The target is a BON domain-containing protein from Hyphomicrobiales, possibly a single domain of it. The binder is a nanobody, and its site spans a helix, a neighboring strand and the loop between them.

Target sequence: MIDDMRPRQDILNELEYKPTIDAANIGVIIEDGIVTLMGHVLSYAEKHAAEPVVQRIKGVRAIAEDIEVRLPEHRKTADDEIASPS

Starting nanobody: QVQLQESGGGLVQAGGSLRLSCAASGSTSGIFSMGWYRQAPGKEREFVAGITYEGNTSYADSVKGRFTISRDNAKNTVYLQMNSLKPEDTAVYYCAVSKVARPGRSGIPESDVYYWGQGTQVTVSS

The two are predicted to dock like this:
Amino acid sequence: MIDDMRPRQDILNELEYKPTIDAANIGVIIEDGIVTLMGHVLSYAEKHAAEPVVQRIKGVRAIAEDIEVRLPEHRKTADDEIASPS
Amino acid sequence: QVQLQESGGGLVQAGGSLRLSCAASGSTSGIFSMGWYRQAPGKEREFVAGITYEGNTSYADSVKGRFTISRDNAKNTVYLQMNSLKPEDTAVYYCAVSKVARPGRSGIPESDVYYWGQGTQVTVSS
Repeated sequence: MIDDMRPRQDILNELEYKPTIDAANIGVIIEDGIVTLMGHVLSYAEKHAAEPVVQRIKGVRAIAEDIEVRLPEHRKTADDEIASPS
Repeated sequence: QVQLQESGGGLVQAGGSLRLSCAASGSTSGIFSMGWYRQAPGKEREFVAGITYEGNTSYADSVKGRFTISRDNAKNTVYLQMNSLKPEDTAVYYCAVSKVARPGRSGIPESDVYYWGQGTQVTVSS
């Protein structure tokens, strides 16, 4: 059984100091090495960057990524089509 | 599920002290933050104090310097030492428990609270 205390702190540190992600609105839950990422970011690039950052941390067994992307209202030109590569 | 057992409320004279306790039991392995909210009659419920698993504390401005939060991780218990009590501290105090950790934050947003205690009345008479 993996101890969640050290991985939780490592995740928080990595997200807080990663320059490519504004993690101010990201929440982290960890139970038995299973991490849930939740909350929101302002771009799909940030959403996609979050899981790899956490995945490298010792003690993380799995990740459930549930971060919303909240686009600013005034950026509506073709943003939805561009921001949604599947 | 997490069950919360609160104790320590009551009636006290202004300038006095009380110590609140809240013990969590059940599925406690994911608990990150524990703390207290309070609600006075006719007012919105407000954050009082919180503490993370690592011991980082946060306090509402109205209680800084008078209230001290602490935590015993082995017992999954949070304590609120309330000194220099004032009549405006009169409220129902609710234990609040969250599993959500947020980078760079030590408070407990109300939307992050997973489990609420039943509430305990604190009454400060003048």

Residues are numbered sequentially along each chain, without an antibody numbering scheme. The target's helix presents Met5, Arg8, Leu12 and Glu16, the loop includes Ala23 to Asn25, and the strand runs from Ile26 to Glu31. All structures and binding outcomes here come from computation, and none has been measured. Each round mutates the nanobody and compares the result with the template, the best design so far.

The first round makes Gly104Tyr in CDR3, where the glycine only grazes the target's Glu16. Predicted binding is greatly reduced. The tyrosine rests against target Ala24, and the nanobody's Gly30 gains a backbone hydrogen bond to Arg8, so the contacts do not explain the loss. The loop may need glycine's backbone freedom.

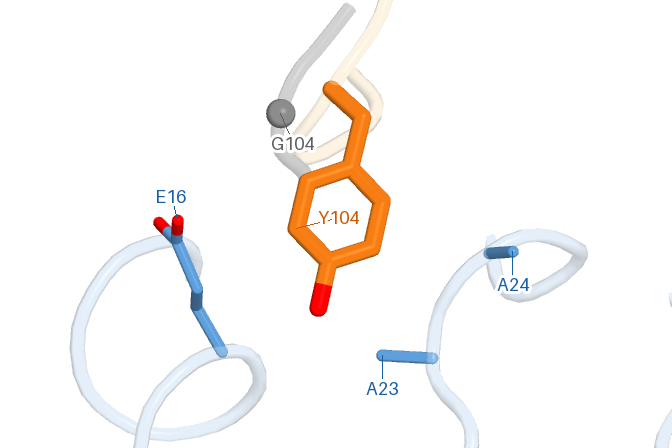
Gly104Tyr near target Glu16, Ala23 and Ala24, with the old side chain gray, the new one orange and the target's residues blue. In every panel, a dashed line is a polar contact in that particular model; the text goes by what most predictions agree on, which may be fewer bonds.

Next comes Phe32Met + Gly104Arg, which changes the same glycine along with a CDR1 ring lying against the target's Arg8 and Leu12. The variant is far less likely to bind, by the model, which cannot place it reliably. This fits a preference for glycine at 104, though losing the ring could also be responsible.

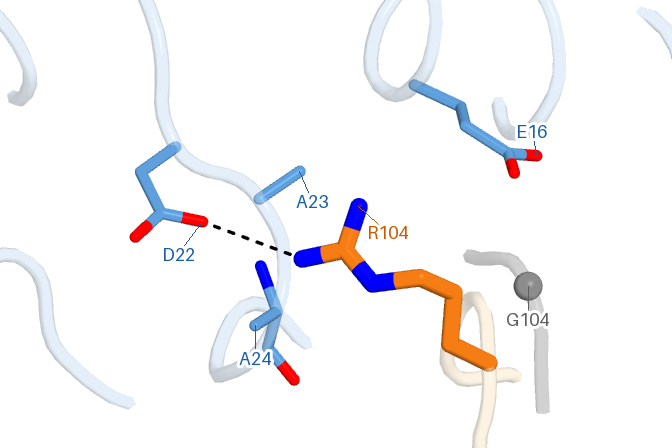
Gly104Arg beside target Glu16, Asp22, Ala23 and Ala24.

Arg105Thr replaces a CDR3 arginine that hydrogen-bonds to the backbone of target Ala24. It is predicted to impair binding. Threonine makes no lasting contact, and the nanobody's Pro103 loses touch with Leu15 and Ala23. The arginine's long reach probably helps hold this end of the loop down.

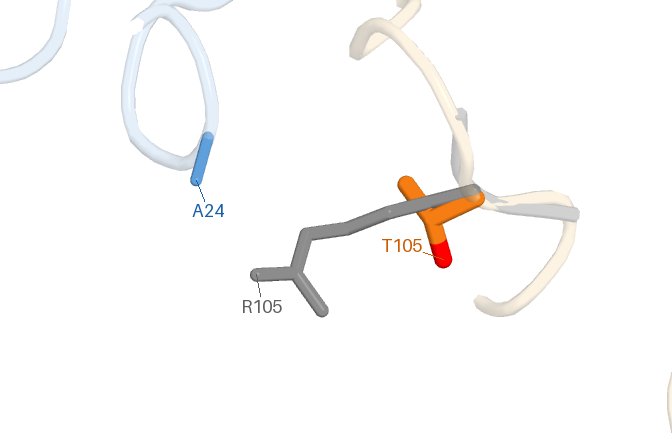
Arg105Thr with target Ala24.

Ser29Asn alters a CDR1 serine with no consistent target contact. Predicted binding is essentially unchanged. Asparagine brushes the target's Asp4 and Asp32, while Pro103 loses its contact with Leu15. The position seems peripheral, and the template keeps its serine.

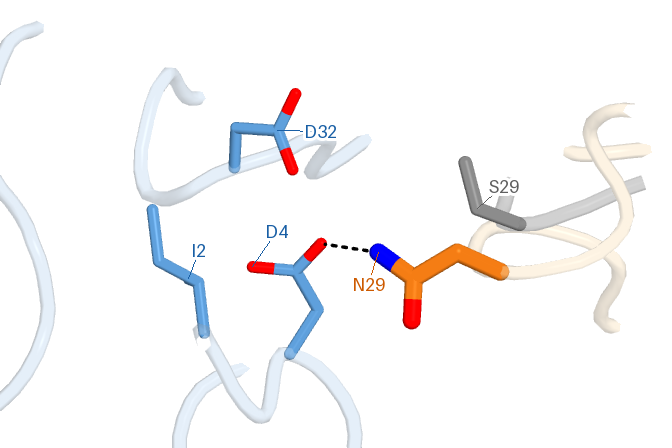
Ser29Asn near target Ile2, Asp4 and Asp32.

Phe32Lys + Lys99Asp removes the ring from the target's Arg8 and Leu12, along with a CDR3 lysine that lies on Ile29 and forms a salt bridge with Glu31. The model rates binding as much less likely and finds no dependable arrangement. Either mutation could introduce repulsion, Lys32 with Arg8 or Asp99 with Glu31.

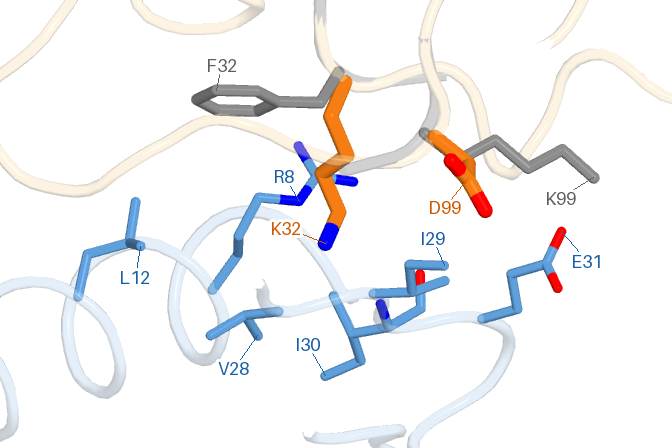
Lys99Asp + Phe32Lys laid onto the template's pose, with target Arg8, Leu12 and Val28 to Glu31.

In CDR3, Arg102Leu replaces a residue that hydrogen-bonds to the backbone of target Asn25 and lies over Gly27. Predicted binding falls sharply, and the nanobody's placement becomes uncertain. Leucine's side chain is shorter and cannot donate a hydrogen bond, suggesting that reach and polarity matter here.

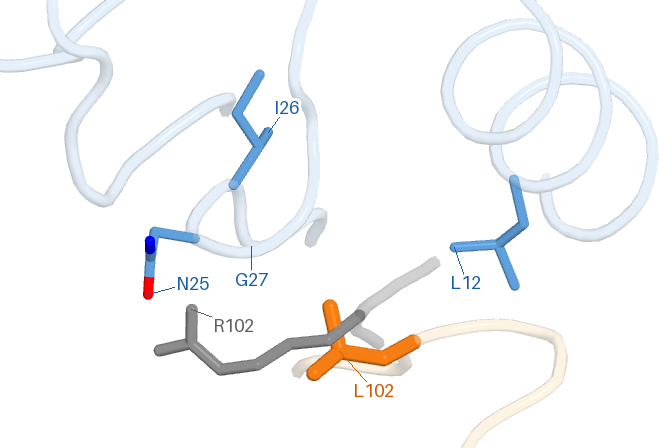
Arg102Leu laid onto the template's pose, with target Leu12, Asn25, Ile26 and Gly27.

Lys99Leu changes only the lysine that meets the target's Ile29 and Glu31. This is predicted to impair binding severely, and no reliable complex emerges. Leucine could plausibly cover Ile29 but cannot pair with Glu31, so the positive charge is probably a large part of lysine's value.

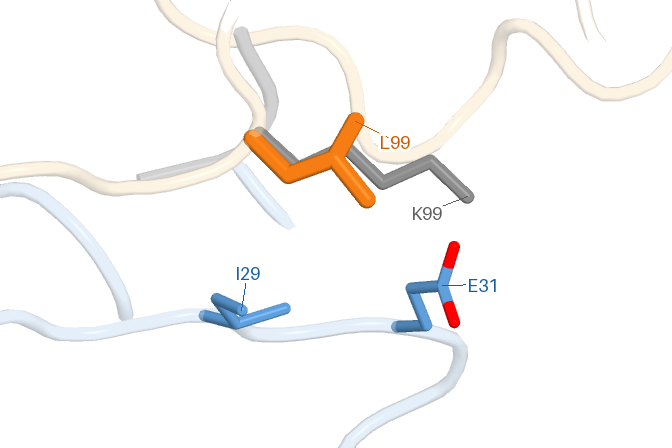
Lys99Leu with target Ile29 and Glu31.

The next round combines Glu54Asn + Ala101Asp. Glu54, in CDR2, lightly touches the target's Met5 and Gln9. Ala101, in CDR3, nestles against Arg8 and Leu12 and makes a backbone-to-backbone hydrogen bond with Val28. The variant is far less likely to bind, by the model, and its position is unresolved. Burying a charge beside Leu12 is a plausible cause, but the mutations cannot be separated.

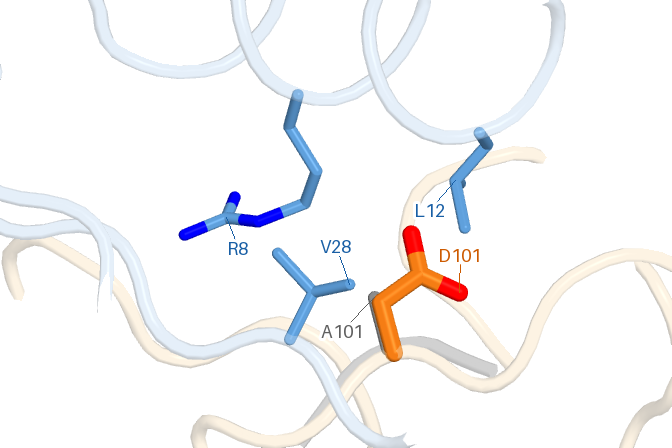
Ala101Asp with target Arg8, Leu12 and Val28.

Pro103Ser swaps out a CDR3 proline seated against the target's Leu12, Leu15, Glu16 and Ala23. Predicted binding is strongly reduced. Serine hydrogen-bonds to Glu16 but gives up the ring's packing. An exposed hydrogen bond competes with water and is probably poor payment for nonpolar contact and a stiff backbone.

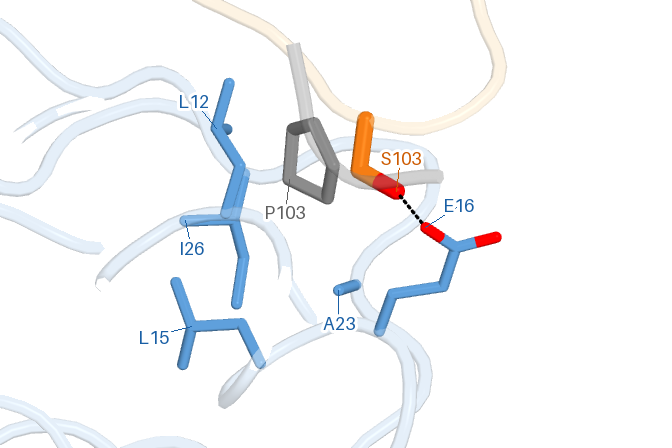
Pro103Ser among target Leu12, Leu15, Glu16, Ala23 and Ile26.

Val100Ala shortens a CDR3 side chain that covers the target's Gly27, Ile29 and Met38. Binding becomes less likely, by the model. Alanine retains only the Ile29 contact. Because Gly27 has no side chain, it leaves a hollow on the strand that valine presumably fills better.

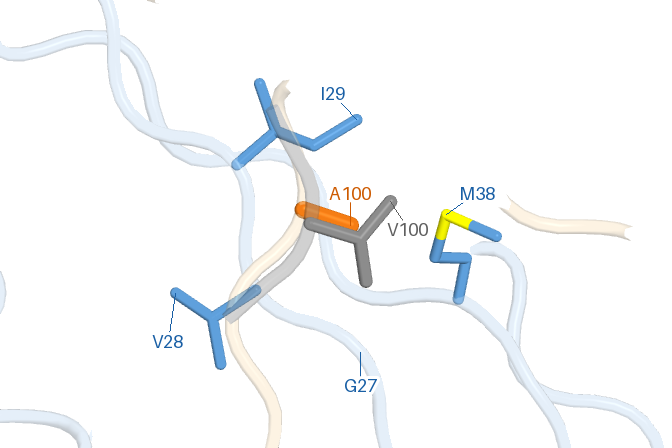
Val100Ala with target Gly27, Val28, Ile29 and Met38.

Ile31Val + Tyr53Asp pairs a CDR1 residue that skims the target's Arg8 with a CDR2 tyrosine resting on Met5. Predicted binding is improved, and both mutations enter the template. Val31 still only skims Arg8, while Asp53 keeps the Met5 contact and adds a salt bridge to Arg8. Val100 no longer reaches Met38. The new charge pair is the likeliest explanation, although neither mutation is tested alone.

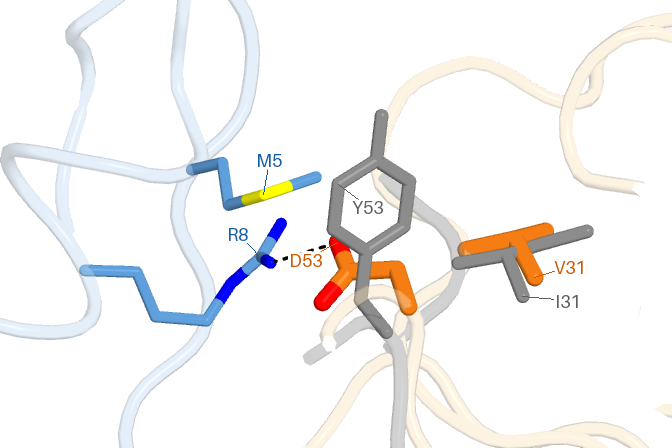
Tyr53Asp + Ile31Val with target Met5 and Arg8.

On the new template, Val100Phe + Ala101Asp changes the valine over the target's Gly27 and Ile29 and the alanine beside Arg8, Leu12 and Val28. The pair is predicted to impair binding greatly, leaving no trustworthy placement. A bulky ring or a buried carboxylate could each push the loop off the strand.

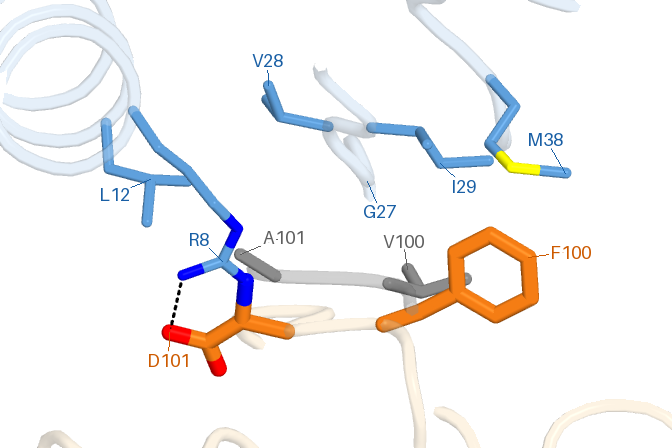
Ala101Asp + Val100Phe with target Arg8, Leu12, Gly27 to Ile29 and Met38.

Ala101Thr makes a modest change to that same alanine, between the target's helix and Val28. Predicted binding drops steeply, and the model cannot settle on a complex. There seems to be room for little more than a methyl group, so a branched side chain may prevent the backbones from getting close enough to hydrogen-bond.

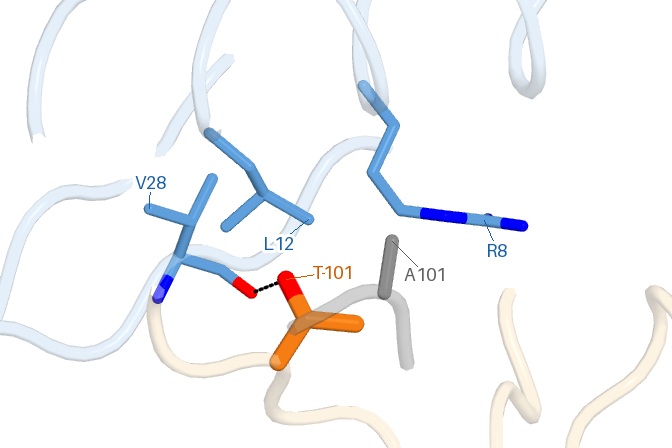
Ala101Thr with target Arg8, Leu12 and Val28.

Asp53Gln + Ala101Lys neutralizes the aspartate that touches the target's Met5 and pairs with Arg8, and lengthens the alanine lying against Arg8 and Leu12. The result is much less likely to bind, by the model, with no clear docking position. Glutamine cannot form the salt bridge, and lysine would bring bulk and like charge next to Arg8. Either could contribute.

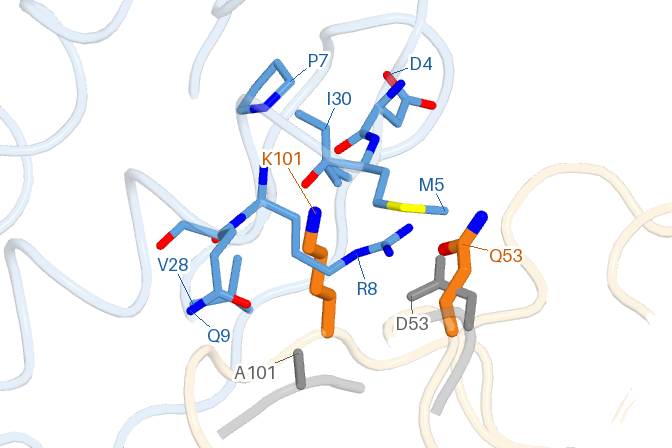
Ala101Lys + Asp53Gln laid onto the template's pose, with target residues including Met5, Arg8, Gln9 and Val28.

Glu54Met changes a glutamate that, in the current template, lies against the target's Met5. It is predicted to improve binding and joins the template. Methionine contacts the same residue, so the gain probably comes from better-matched chemistry: a flexible nonpolar chain can cover Met5 without the cost of pulling a charge away from water.

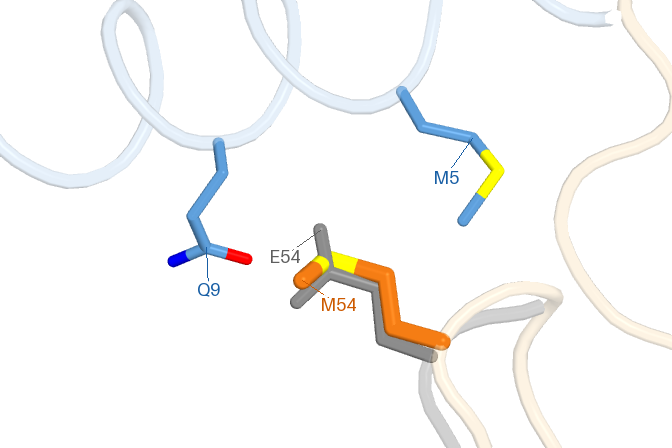
Glu54Met with target Met5 and Gln9.

Lys99Phe + Arg102His replaces the lysine on the target's Ile29 and Glu31 and the arginine on Asn25 and Gly27. Predicted binding is heavily reduced, and the model offers no reliable orientation. Phenylalanine cannot form the salt bridge, and histidine probably falls short of the Asn25 backbone. This agrees with the single leucine mutations, without showing which change costs more.

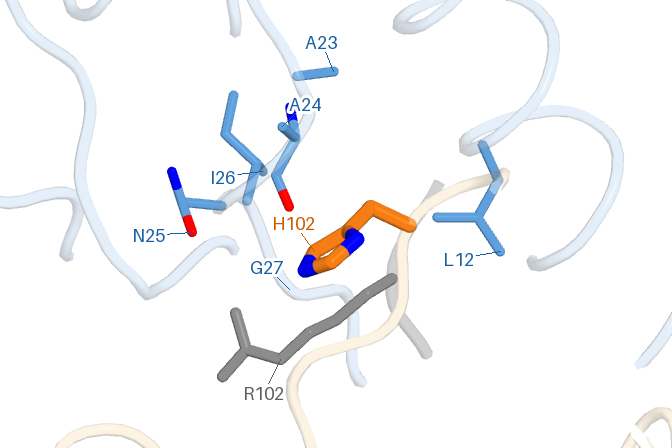
Arg102His with target Leu12 and Ala23 to Gly27.

Asp53Lys reverses the charge of the residue that touches the target's Met5 and pairs with Arg8. By the model, the variant is far less likely to bind, and its placement is uncertain. Lysine probably turns attraction to Arg8 into repulsion. That supports a role for charge, though it does not measure aspartate's advantage over the original tyrosine.

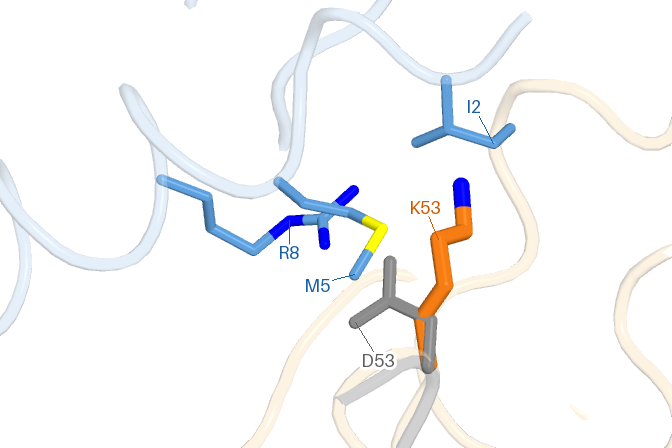
Asp53Lys laid onto the template's pose, with target Ile2, Met5 and Arg8.

The best design overall carries Ile31Val + Tyr53Asp + Glu54Met. Its predicted binding is greatly improved over the start, although the modelled interface is only moderately confident.

Final nanobody: QVQLQESGGGLVQAGGSLRLSCAASGSTSGVFSMGWYRQAPGKEREFVAGITDMGNTSYADSVKGRFTISRDNAKNTVYLQMNSLKPEDTAVYYCAVSKVARPGRSGIPESDVYYWGQGTQVTVSS

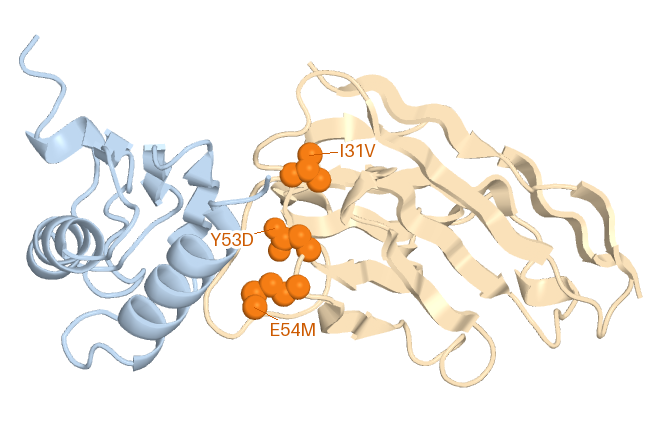
The final complex, with the target pale blue, the nanobody pale orange and the side chains that differ from the start as orange spheres.

Against this target, the predictions favor keeping the CDR3 core intact. They call for a long, positive Lys99 facing the target's Glu31, a medium nonpolar Val100 over Gly27 and Ile29, and a very small Ala101 that lets the backbone meet Val28. Arg102 and Arg105 supply long hydrogen-bond donors for the backbone of Asn25 and Ala24, Pro103 supplies a nonpolar ring against the helix, and position 104 does best as glycine. In the final model, the nanobody's Phe32 also lies on Arg8 and its Tyr114 on Ile29, though neither is tested alone.

In CDR2, the predictions favor an acidic residue at 53 facing the target's Arg8 and a nonpolar one at 54 against Met5. They argue against positive charge near Arg8, extra bulk at 101 or 104, trimming Val100, removing the CDR3 charges, and trading Pro103's packing for a polar contact.